Scientist: Let's start with the design as it stands. The target is a YlmC/YmxH family sporulation protein from Eubacteriales, and this chain may be one domain of it: MNISMEQLRYKEVVSLADGTRFGYVGDLEVDTDLGQVTALIIPGRPRLLGLLGREPDRTIPWSAVRRFGEDIVLADLPGQRGD
The binder is an antibody Fv, a heavy variable domain (HC) paired with a light one (LC), numbered straight along each chain: VH: QVQLQESGPGLVKPSETLSLTCTVSGGSISGSYYDWGWIRQPPGKGLEWIGSISLPRNTNYNPSLKSRVTISVDTSKNQFSLKMNSMTAADTAVYYCAREDVGKRKGPESKVIIYFAYWGQGTLVTVSS VL: QSALTQPPSVSGAPGQRVAISCTGSSANISPNFAVHWYQQLPRTAPKLLIYGTNLRQSGVPDRFSGSQSGTSASLVITGLQPEDEADYFCQSLDFSTGASVFGTGTKVTVL

Structure prediction before any mutation:
């Protein structure tokens, strides 16, 4: 089964550990030697409406992805408290 | 409307491998964002999730069964399958296949939802000498 | 696999209210994940009844309602009817294992 980048952009990444929402998929990392997706990228949010720059992008390893839904990616990631 | 139907042997000898197939109709496994799961129910008892398969090669198994369970998909036949090794009498149960929906509940108290929307009729598997 | 605890049985007369509890822990019932409910009529497969804590599946009468608070959930049947006599199971996700888990089941008897 193939998923387009447009389909991925509608999915919110959520921690399976506690339901913490990390944001929507914005980009991919691809291993060009193997032709494989290695990570999902969640763009960083603007700080203070952009006045203090942006938060760093979050990289979600493909190995952490557990389930896909129409509007969600459940990932094996620590929650908001880091646990 | 999506319909699921289990097929396979109703009798399995101890120590042998159970092999069941679920045929999906009224919808496609390919190009869908549903998970496909197996659940069992010993006669007169409760429900036990065995495992589910989501997007290609992502399987999730009940930890108590993981060492002897394999779930796979054949998209060309619109089927998914269960293999369970080393069967014992304790494995006698009705086996159900189901479509598992994964998503978010909309609204201000949005919650993760993971539930079994449609079930097959079930097939009894008896493990006996 | 851990199970969610339900009373083994509840009963009521036609027209009355019954409630079925589903008790878990912080490892399998939390505010960020919904509890779901299934009805199993005799000799049939379970059918989805309530999902997302309190959303009724298509065709389910409005006398069925659900709620969730803390580490527990509840299914309420008001205006109990003879056809409501069945087994009822709750279901959630166990966060410690990633497994879907079902409740122990409750038989509803209509007197």
């Amino acid at each position: 089964m193939n998923i387009s980048m447009e389909q991925l952009r509608y999915k919110e990444v959520v921690s399976l550990a506690d339901g913490t929402r990390f944001g929507y998929v914005g980009d991919l990392e691809v291993d060009t030697d193997l032709g494989q997706v290695t990570a999902l990228i969640i763009p960083g949010r603007p700080r203070l409406l952009g006045l203090l720059g942006r938060e760093p992008d979050r990289t979600i390893p493909w190995s952490a992805v557990r389930r896909f839904g129409e509007d969600i990616v459940l990932a094996d990631l620590p929650g908001q408290r880091g646990d | 409307q999506v319909q699921l139907q289990e097929s396979g042997p109703g009798l399995v000898k101890p120590s042998e491998t159970l092999s069941l197939t679920c045929t999906v109709s009224g919808g496609s496994i390919s190009g869908s964002y549903y998970d496909w799961g197996w659940i069992r129910q010993p006669p007169g008892k409760g429900l036990e999730w065995i495992g589910s398969i989501s997007l290609p090669r992502n399987t999730n198994y009940n930890p108590s069964l993981k060492s002897r369970v394999t779930i796979s998909v054949d998209t060309s036949k619109n089927q998914f399958s269960l293999k369970m090794n080393s069967m014992t009498a304790a494995d006698t149960a009705v086996y159900y296949c189901a479509r598992e929906d994964v998503g978010k509940r909309k609204g201000p108290e949005s919650k993760v939802i993971i539930y079994f929307a449609y079930w097959g009729q079930g097939t009894l598997v008896t493990v006996s000498s | 696999q851990s199970a969610l605890t339900q009373p083994p049985s509840v009963s009521g007369a036609p027209g009355q209210r019954v409630a079925i509890s589903c008790t878990g822990s912080s490892a399998n019932i939390s505010p960020n994940f919904a509890v779901h409910w299934y009805q199993q009529l005799p000799r049939t497969a379970p059918k989805l009844l309530i999902y997302g804590t309190n959303l009724r599946q298509s065709g389910v009468p409005d006398r069925f309602s659900g709620s969730q608070s803390g580490t527990s959930a509840s299914l309420v049947i008001t205006g109990l009817q003879p056809e409501d006599e069945a087994d009822y199971f709750c279901q959630s996700l166990d966060f410690s294992t990633g497994a879907s888990v079902f409740g122990t089941g409750t038989k509803v008897t209509v007197l």
How does it sit on the target?

Colleague: Everything here, the poses as well as the gains and losses in binding, is a computational model's prediction; none of it has been observed. In the modelled pose, HC does most of the work. Its third loop lies across the middle of the site, where K104 forms a salt bridge with target E12, hydrogen-bonds to target Y24 and sits close to the like-charged target R21. E100 and D35 both form salt bridges with target R67, while V112 and I114 rest against target L74. HC Y33 covers target M1, I3, G69 and E70 and hydrogen-bonds to target Q7. LC reaches the far edge, with N32 and F33 around target D18 and G19.

Scientist: Take LC first. F33 rests against target L16, D18 and G19. What's the effect of F33Y on binding to the target?

Colleague: Neutral, by the prediction, so the parent stays as it is. Y33 still lies against target G19 and now hydrogen-bonds to the backbone of target S15 and L16. Tyrosine keeps the aromatic ring and adds a polar group. The new hydrogen bonds may be offset by contacts lost elsewhere, since HC V112 and I114 both let go of target L74.

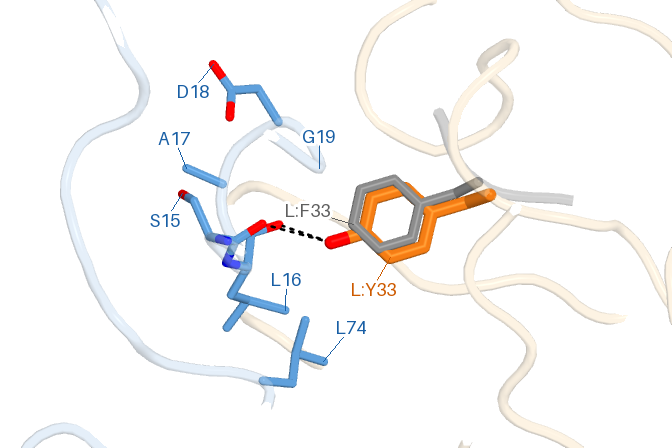
Close-up of LC F33Y with target residues S15, L16, A17, D18, G19 and L74; the old side chain is gray, the new one orange and the target blue. Dashes in these pictures mark polar contacts in a single prediction; the text goes by what most predictions agree on, which may be fewer bonds.

Scientist: Same position, same old contacts, but F33H. Could that weaken the interaction with the target?

Colleague: Yes, the model expects weaker binding, and the parent is kept. H33 holds no steady contact with the target. LC F95 moves onto target D18 and G19, and the backbone of HC T59 hydrogen-bonds to target R66, yet neither appears to make up the difference. Histidine is smaller and more polar than phenylalanine, which probably suits the contact with L16 less well.

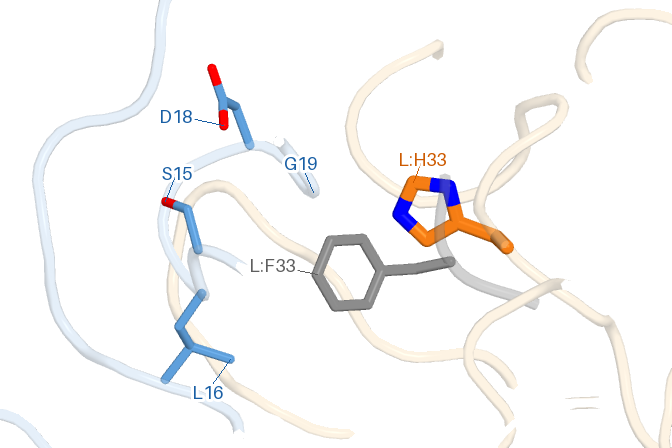
Close-up of LC F33H with target residues S15, L16, D18 and G19.

Scientist: On HC, G31 only grazes target M1. Tell me whether G31D affects how the binder binds the target.

Colleague: It doesn't appear to, according to the model, so the parent is unchanged. D31 makes no steady contact of its own. Nearby, HC Y33 gives up target M1 and G69, while HC V102 gains target F68. The likely reading is that a negative charge beside a methionine has nothing to pair with.

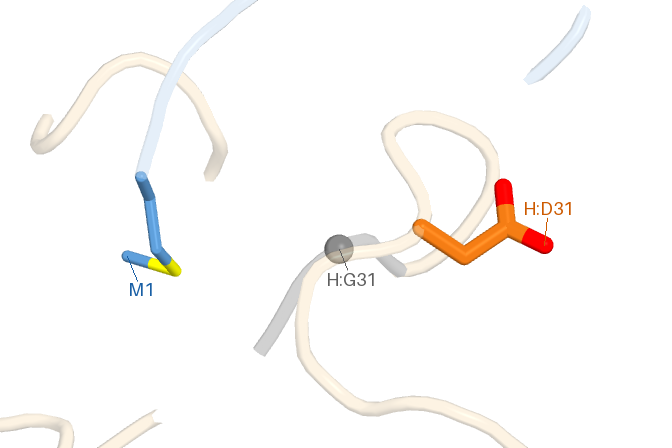
Close-up of HC G31D with target residue M1.

Scientist: LC F95 has only a light touch on target L16 and A17. What's the effect of F95K?

Colleague: Neutral, as predicted, and the parent carries on. K95 touches the same two residues just as lightly. Contacts shift within HC: N60 reaches target R67 and V102 reaches F68, while Y33 loses M1, and V112 and I114 lose L74. A lysine finds no opposite charge in L16 or A17, but the phenylalanine was contributing little there either.

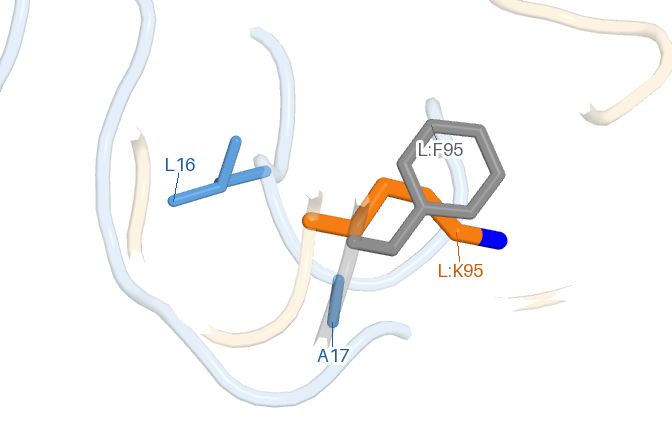
Close-up of LC F95K with target residues L16 and A17.

Scientist: Now the second HC loop. P56 has no steady contact with the target. Could P56V weaken the interaction?

Colleague: Unlikely; the prediction is that it strengthens it, so P56V is carried forward and becomes part of the parent. V56 rests against target W62 and F68, two large aromatic residues. A compact, greasy side chain suits such neighbours, which is the probable source of the gain. The backbone of LC T97 also picks up a hydrogen bond to target R66.

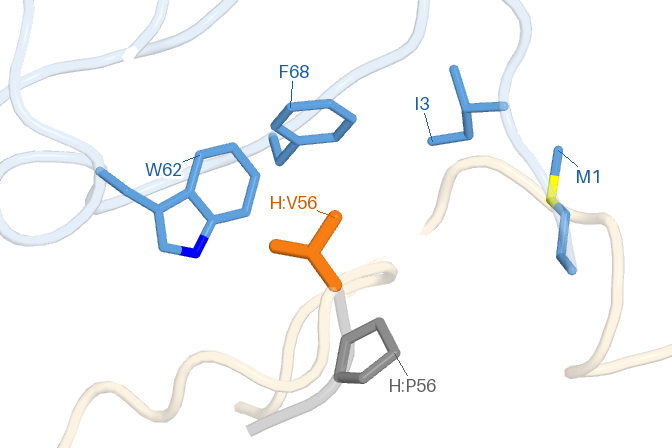
Close-up of HC P56V with target residues M1, I3, W62 and F68.

Scientist: With V56 in place, look at HC K104. It has the salt bridge with target E12, the hydrogen bond to Y24 and contact with D71, but also the like charge of R21 close by. Tell me whether K104F affects binding.

Colleague: It seems to: binding is predicted to weaken, so the lysine stays. F104 lies against target V14, R21, D71 and I72, so it gains plenty of surface. But an uncharged ring can't replace the salt bridge with E12, and that is the likeliest cost. The blame isn't entirely local, because the salt bridge between HC D35 and target R67 disappears in the same model, as does the HC S110 backbone hydrogen bond to R21.

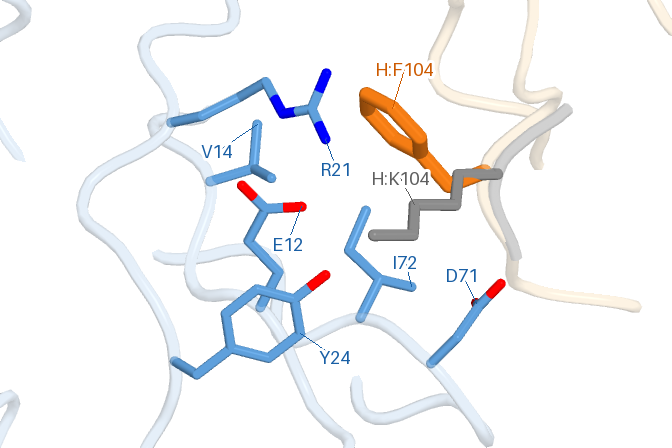
Close-up of HC K104F with target residues E12, V14, R21, Y24, D71 and I72.

Scientist: Two residues along, HC K106 has no steady contact. What's the effect of K106R?

Colleague: Neutral, on the model's estimate, and the parent is unchanged. R106 just brushes target D71. The positive charge is the same before and after, and so light a touch on an acidic residue probably adds little.

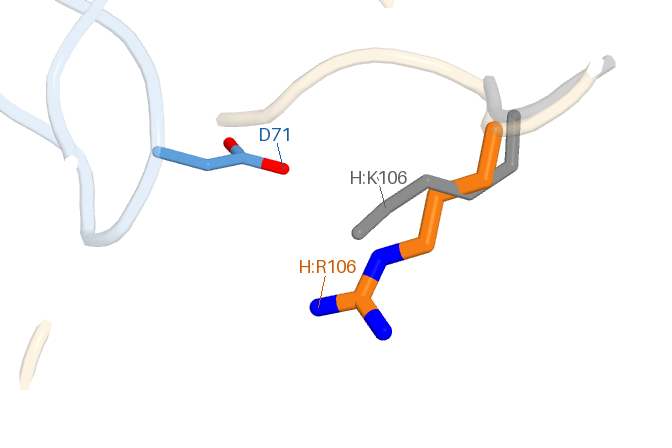
Close-up of HC K106R with target residue D71.

Scientist: Back to HC Y33, which in this parent covers target M1, G69 and E70 and hydrogen-bonds to Q7. Could Y33F weaken the interaction?

Colleague: Unlikely; it should stay similar, so the tyrosine is kept. F33 loses the hydroxyl and with it the hydrogen bond to Q7, but it lies against I3, Q7, K11, G69 and E70. The wider nonpolar contact plausibly balances the lost hydrogen bond.

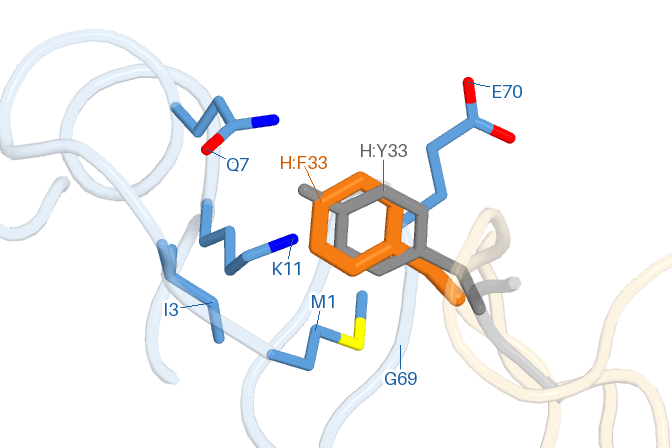
Close-up of HC Y33F with target residues M1, I3, Q7, K11, G69 and E70.

Scientist: HC S110 holds target R21 through a backbone hydrogen bond. Tell me whether S110P affects how the binder binds.

Colleague: It doesn't appear to in the predictions, and the parent stands. P110 keeps that backbone hydrogen bond and also rests against R21. Since the main contact comes from the backbone, swapping the side chain would be expected to matter little.

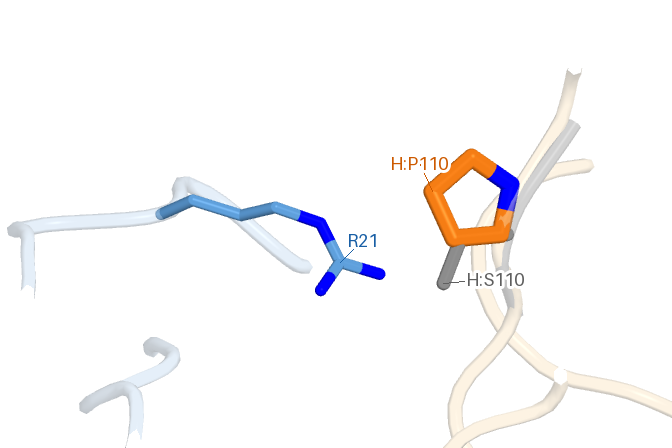
Close-up of HC S110P with target residue R21.

Scientist: LC G98 also works through its backbone, with a hydrogen bond to target R67. What's the effect of G98S?

Colleague: Neutral, as far as the model can tell, so the glycine stays. S98 keeps the backbone hydrogen bond, adds another to R67 and leans on R66. Against that, HC N60 and the LC T97 backbone both lose hydrogen bonds to R66, and LC L93 leaves L16. The likely story is a trade, with new polar contacts replacing old ones.

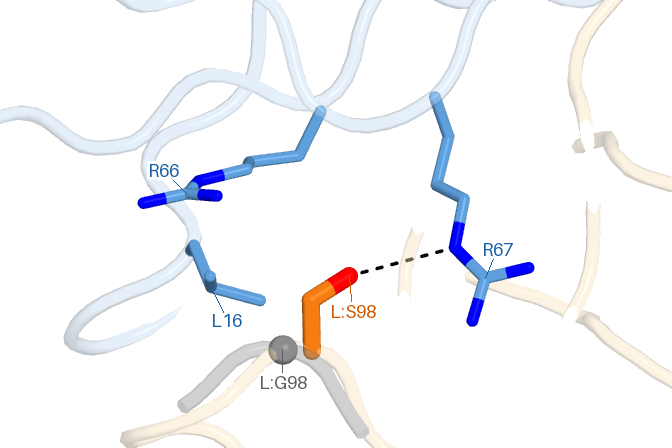
Close-up of LC G98S with target residues L16, R66 and R67.

Scientist: LC F33 again, which in this parent touches target L16, G19 and L74. Could F33V weaken the interaction?

Colleague: Unlikely; it is predicted to stay similar, and the phenylalanine is retained. V33 is too small to keep a steady contact. LC F95 moves onto L16, D18 and G19, which may compensate, even though LC L93 and T97 each lose a contact.

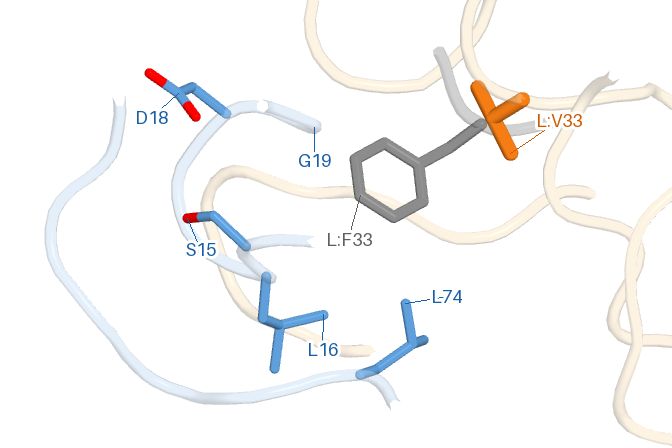
Close-up of LC F33V with target residues S15, L16, D18, G19 and L74.

Scientist: In the second HC loop, N58 hydrogen-bonds to the backbone of target V65. Tell me whether N58I affects binding.

Colleague: It seems to: binding is predicted to improve, so N58I joins P56V in the parent. I58 gives up the hydrogen bond and lies against target W62, V65 and R66. Trading a polar side chain for a greasy one beside a tryptophan and a valine is the likely benefit. It outweighs some losses nearby: HC L55 leaves F68, HC N60 drops its hydrogen bond to R66, and LC L93 leaves L16.

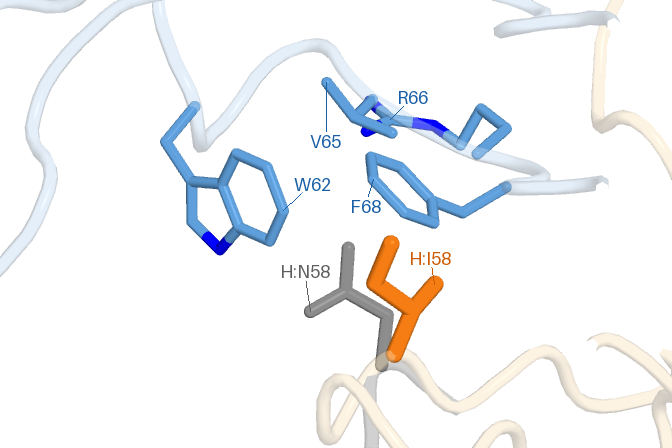
Close-up of HC N58I with target residues W62, V65, R66 and F68.

Scientist: With both changes in place, HC Y33 covers target M1, K11, F68, G69 and E70. What's the effect of Y33N?

Colleague: Neutral, by the model's reckoning, and the parent keeps its tyrosine. N33 touches only E70, so most of that surface is lost. HC V102 gains a backbone-to-backbone hydrogen bond with E70, but whether that covers the loss is unclear. The contacts alone don't explain why so large a cut costs so little.

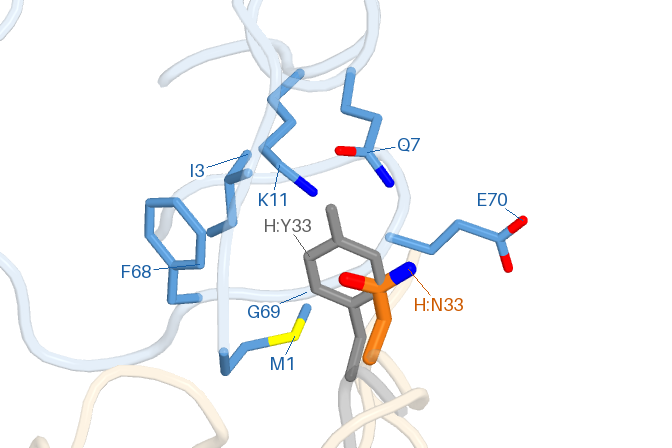
Close-up of HC Y33N with target residues M1, I3, Q7, K11, F68, G69 and E70.

Scientist: And Y33F once more, now in this parent, starting from those same contacts. Could it weaken the interaction?

Colleague: Unlikely; the expectation is similar binding, as in the earlier parent, and the tyrosine stays. F33 keeps all five contacts and adds I3 and Q7. The ring is preserved, and the hydroxyl was making no hydrogen bond to the target here, so there was probably little to lose.

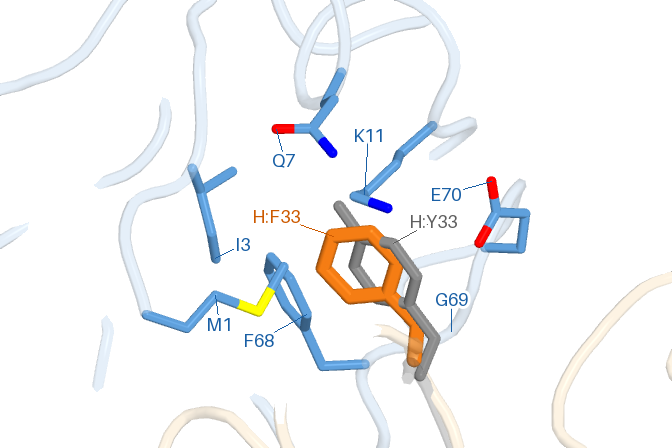
Close-up of HC Y33F with target residues M1, I3, Q7, K11, F68, G69 and E70.

Scientist: HC V56 sits against target W62 and F68. Tell me whether a larger side chain there, V56F, affects binding.

Colleague: It seems to: the model has binding weaken, so valine stays. F56 touches W62 and F68 and reaches I3 as well, and HC S54, L55 and V102 all gain contacts. On a contact count it looks richer, so the contacts don't explain the drop. Phenylalanine's bulk may fit poorly, but that is only a guess.

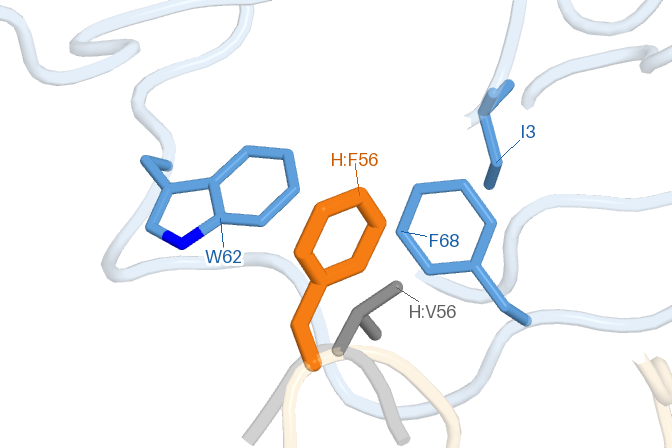
Close-up of HC V56F with target residues I3, W62 and F68.

Scientist: One more change at LC F33, which still touches target L16, G19 and L74. What's the effect of F33L?

Colleague: Negative, in the prediction, so the phenylalanine stays. L33 has no steady contact, although LC F95 moves onto L16 and D18 and HC V112 onto L74. Losing the aromatic ring may be part of it. But valine lost its contacts too and came out level, in a parent without N58I, so the contacts don't settle why leucine does worse.

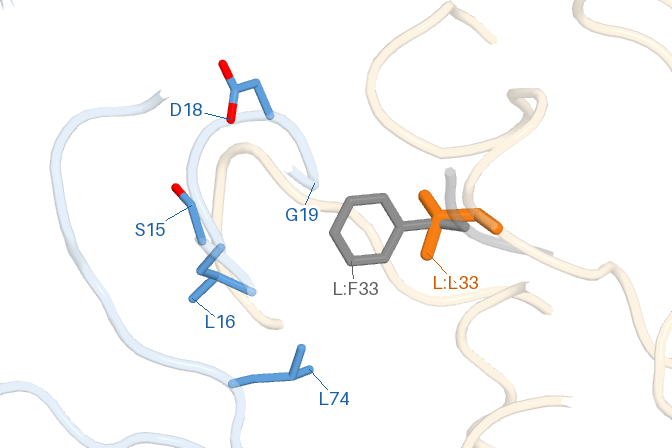
Close-up of LC F33L with target residues S15, L16, D18, G19 and L74.

Scientist: So where does that leave the best design?

Colleague: It is the starting design plus HC P56V and N58I, predicted to bind better than the start, with moderate confidence in the modelled interface. Its sequence: VH: QVQLQESGPGLVKPSETLSLTCTVSGGSISGSYYDWGWIRQPPGKGLEWIGSISLVRITNYNPSLKSRVTISVDTSKNQFSLKMNSMTAADTAVYYCAREDVGKRKGPESKVIIYFAYWGQGTLVTVSS VL: QSALTQPPSVSGAPGQRVAISCTGSSANISPNFAVHWYQQLPRTAPKLLIYGTNLRQSGVPDRFSGSQSGTSASLVITGLQPEDEADYFCQSLDFSTGASVFGTGTKVTVL

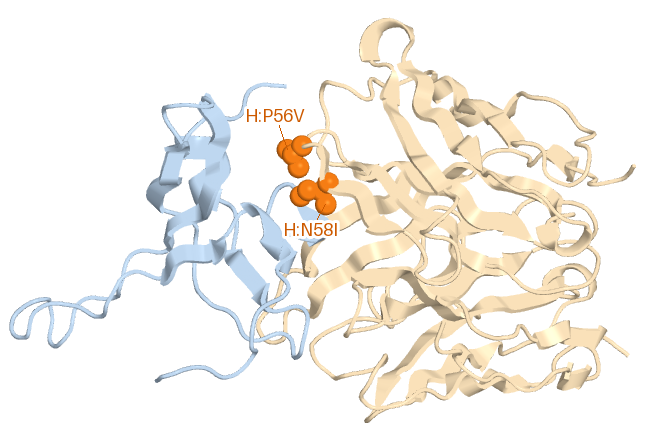
The whole final complex, with the target pale blue, the binder pale orange and the side chains that differ from the start shown as orange spheres.

Scientist: What does this target want from a binder, then?

Colleague: The predictions favor greasy, mid-sized side chains in the second HC loop, facing target W62, V65 and F68. At 56, valine is preferred to both proline and phenylalanine; at 58, isoleucine is preferred to asparagine. Nonpolar is good there, but bigger isn't automatically better.

In the third HC loop, they favor a positive charge at 104 to meet target E12. The one replacement tried, an aromatic, looks worse, though it also disturbs the D35 contact with R67. D35 and E100 pair with that arginine in the final model and look worth keeping, but neither was itself changed.

At LC 33, phenylalanine or tyrosine is the safe choice. Histidine and leucine are predicted to be worse, and valine's level result warns against a simple rule about size.

Other positions look forgiving. HC 33 accepts tyrosine, phenylalanine or asparagine, and HC 110 and LC 98 tolerate a new side chain while their backbone hydrogen bonds stay in place. What to avoid is losing the charge at 104, crowding 56, or judging a change by how many contacts it gains.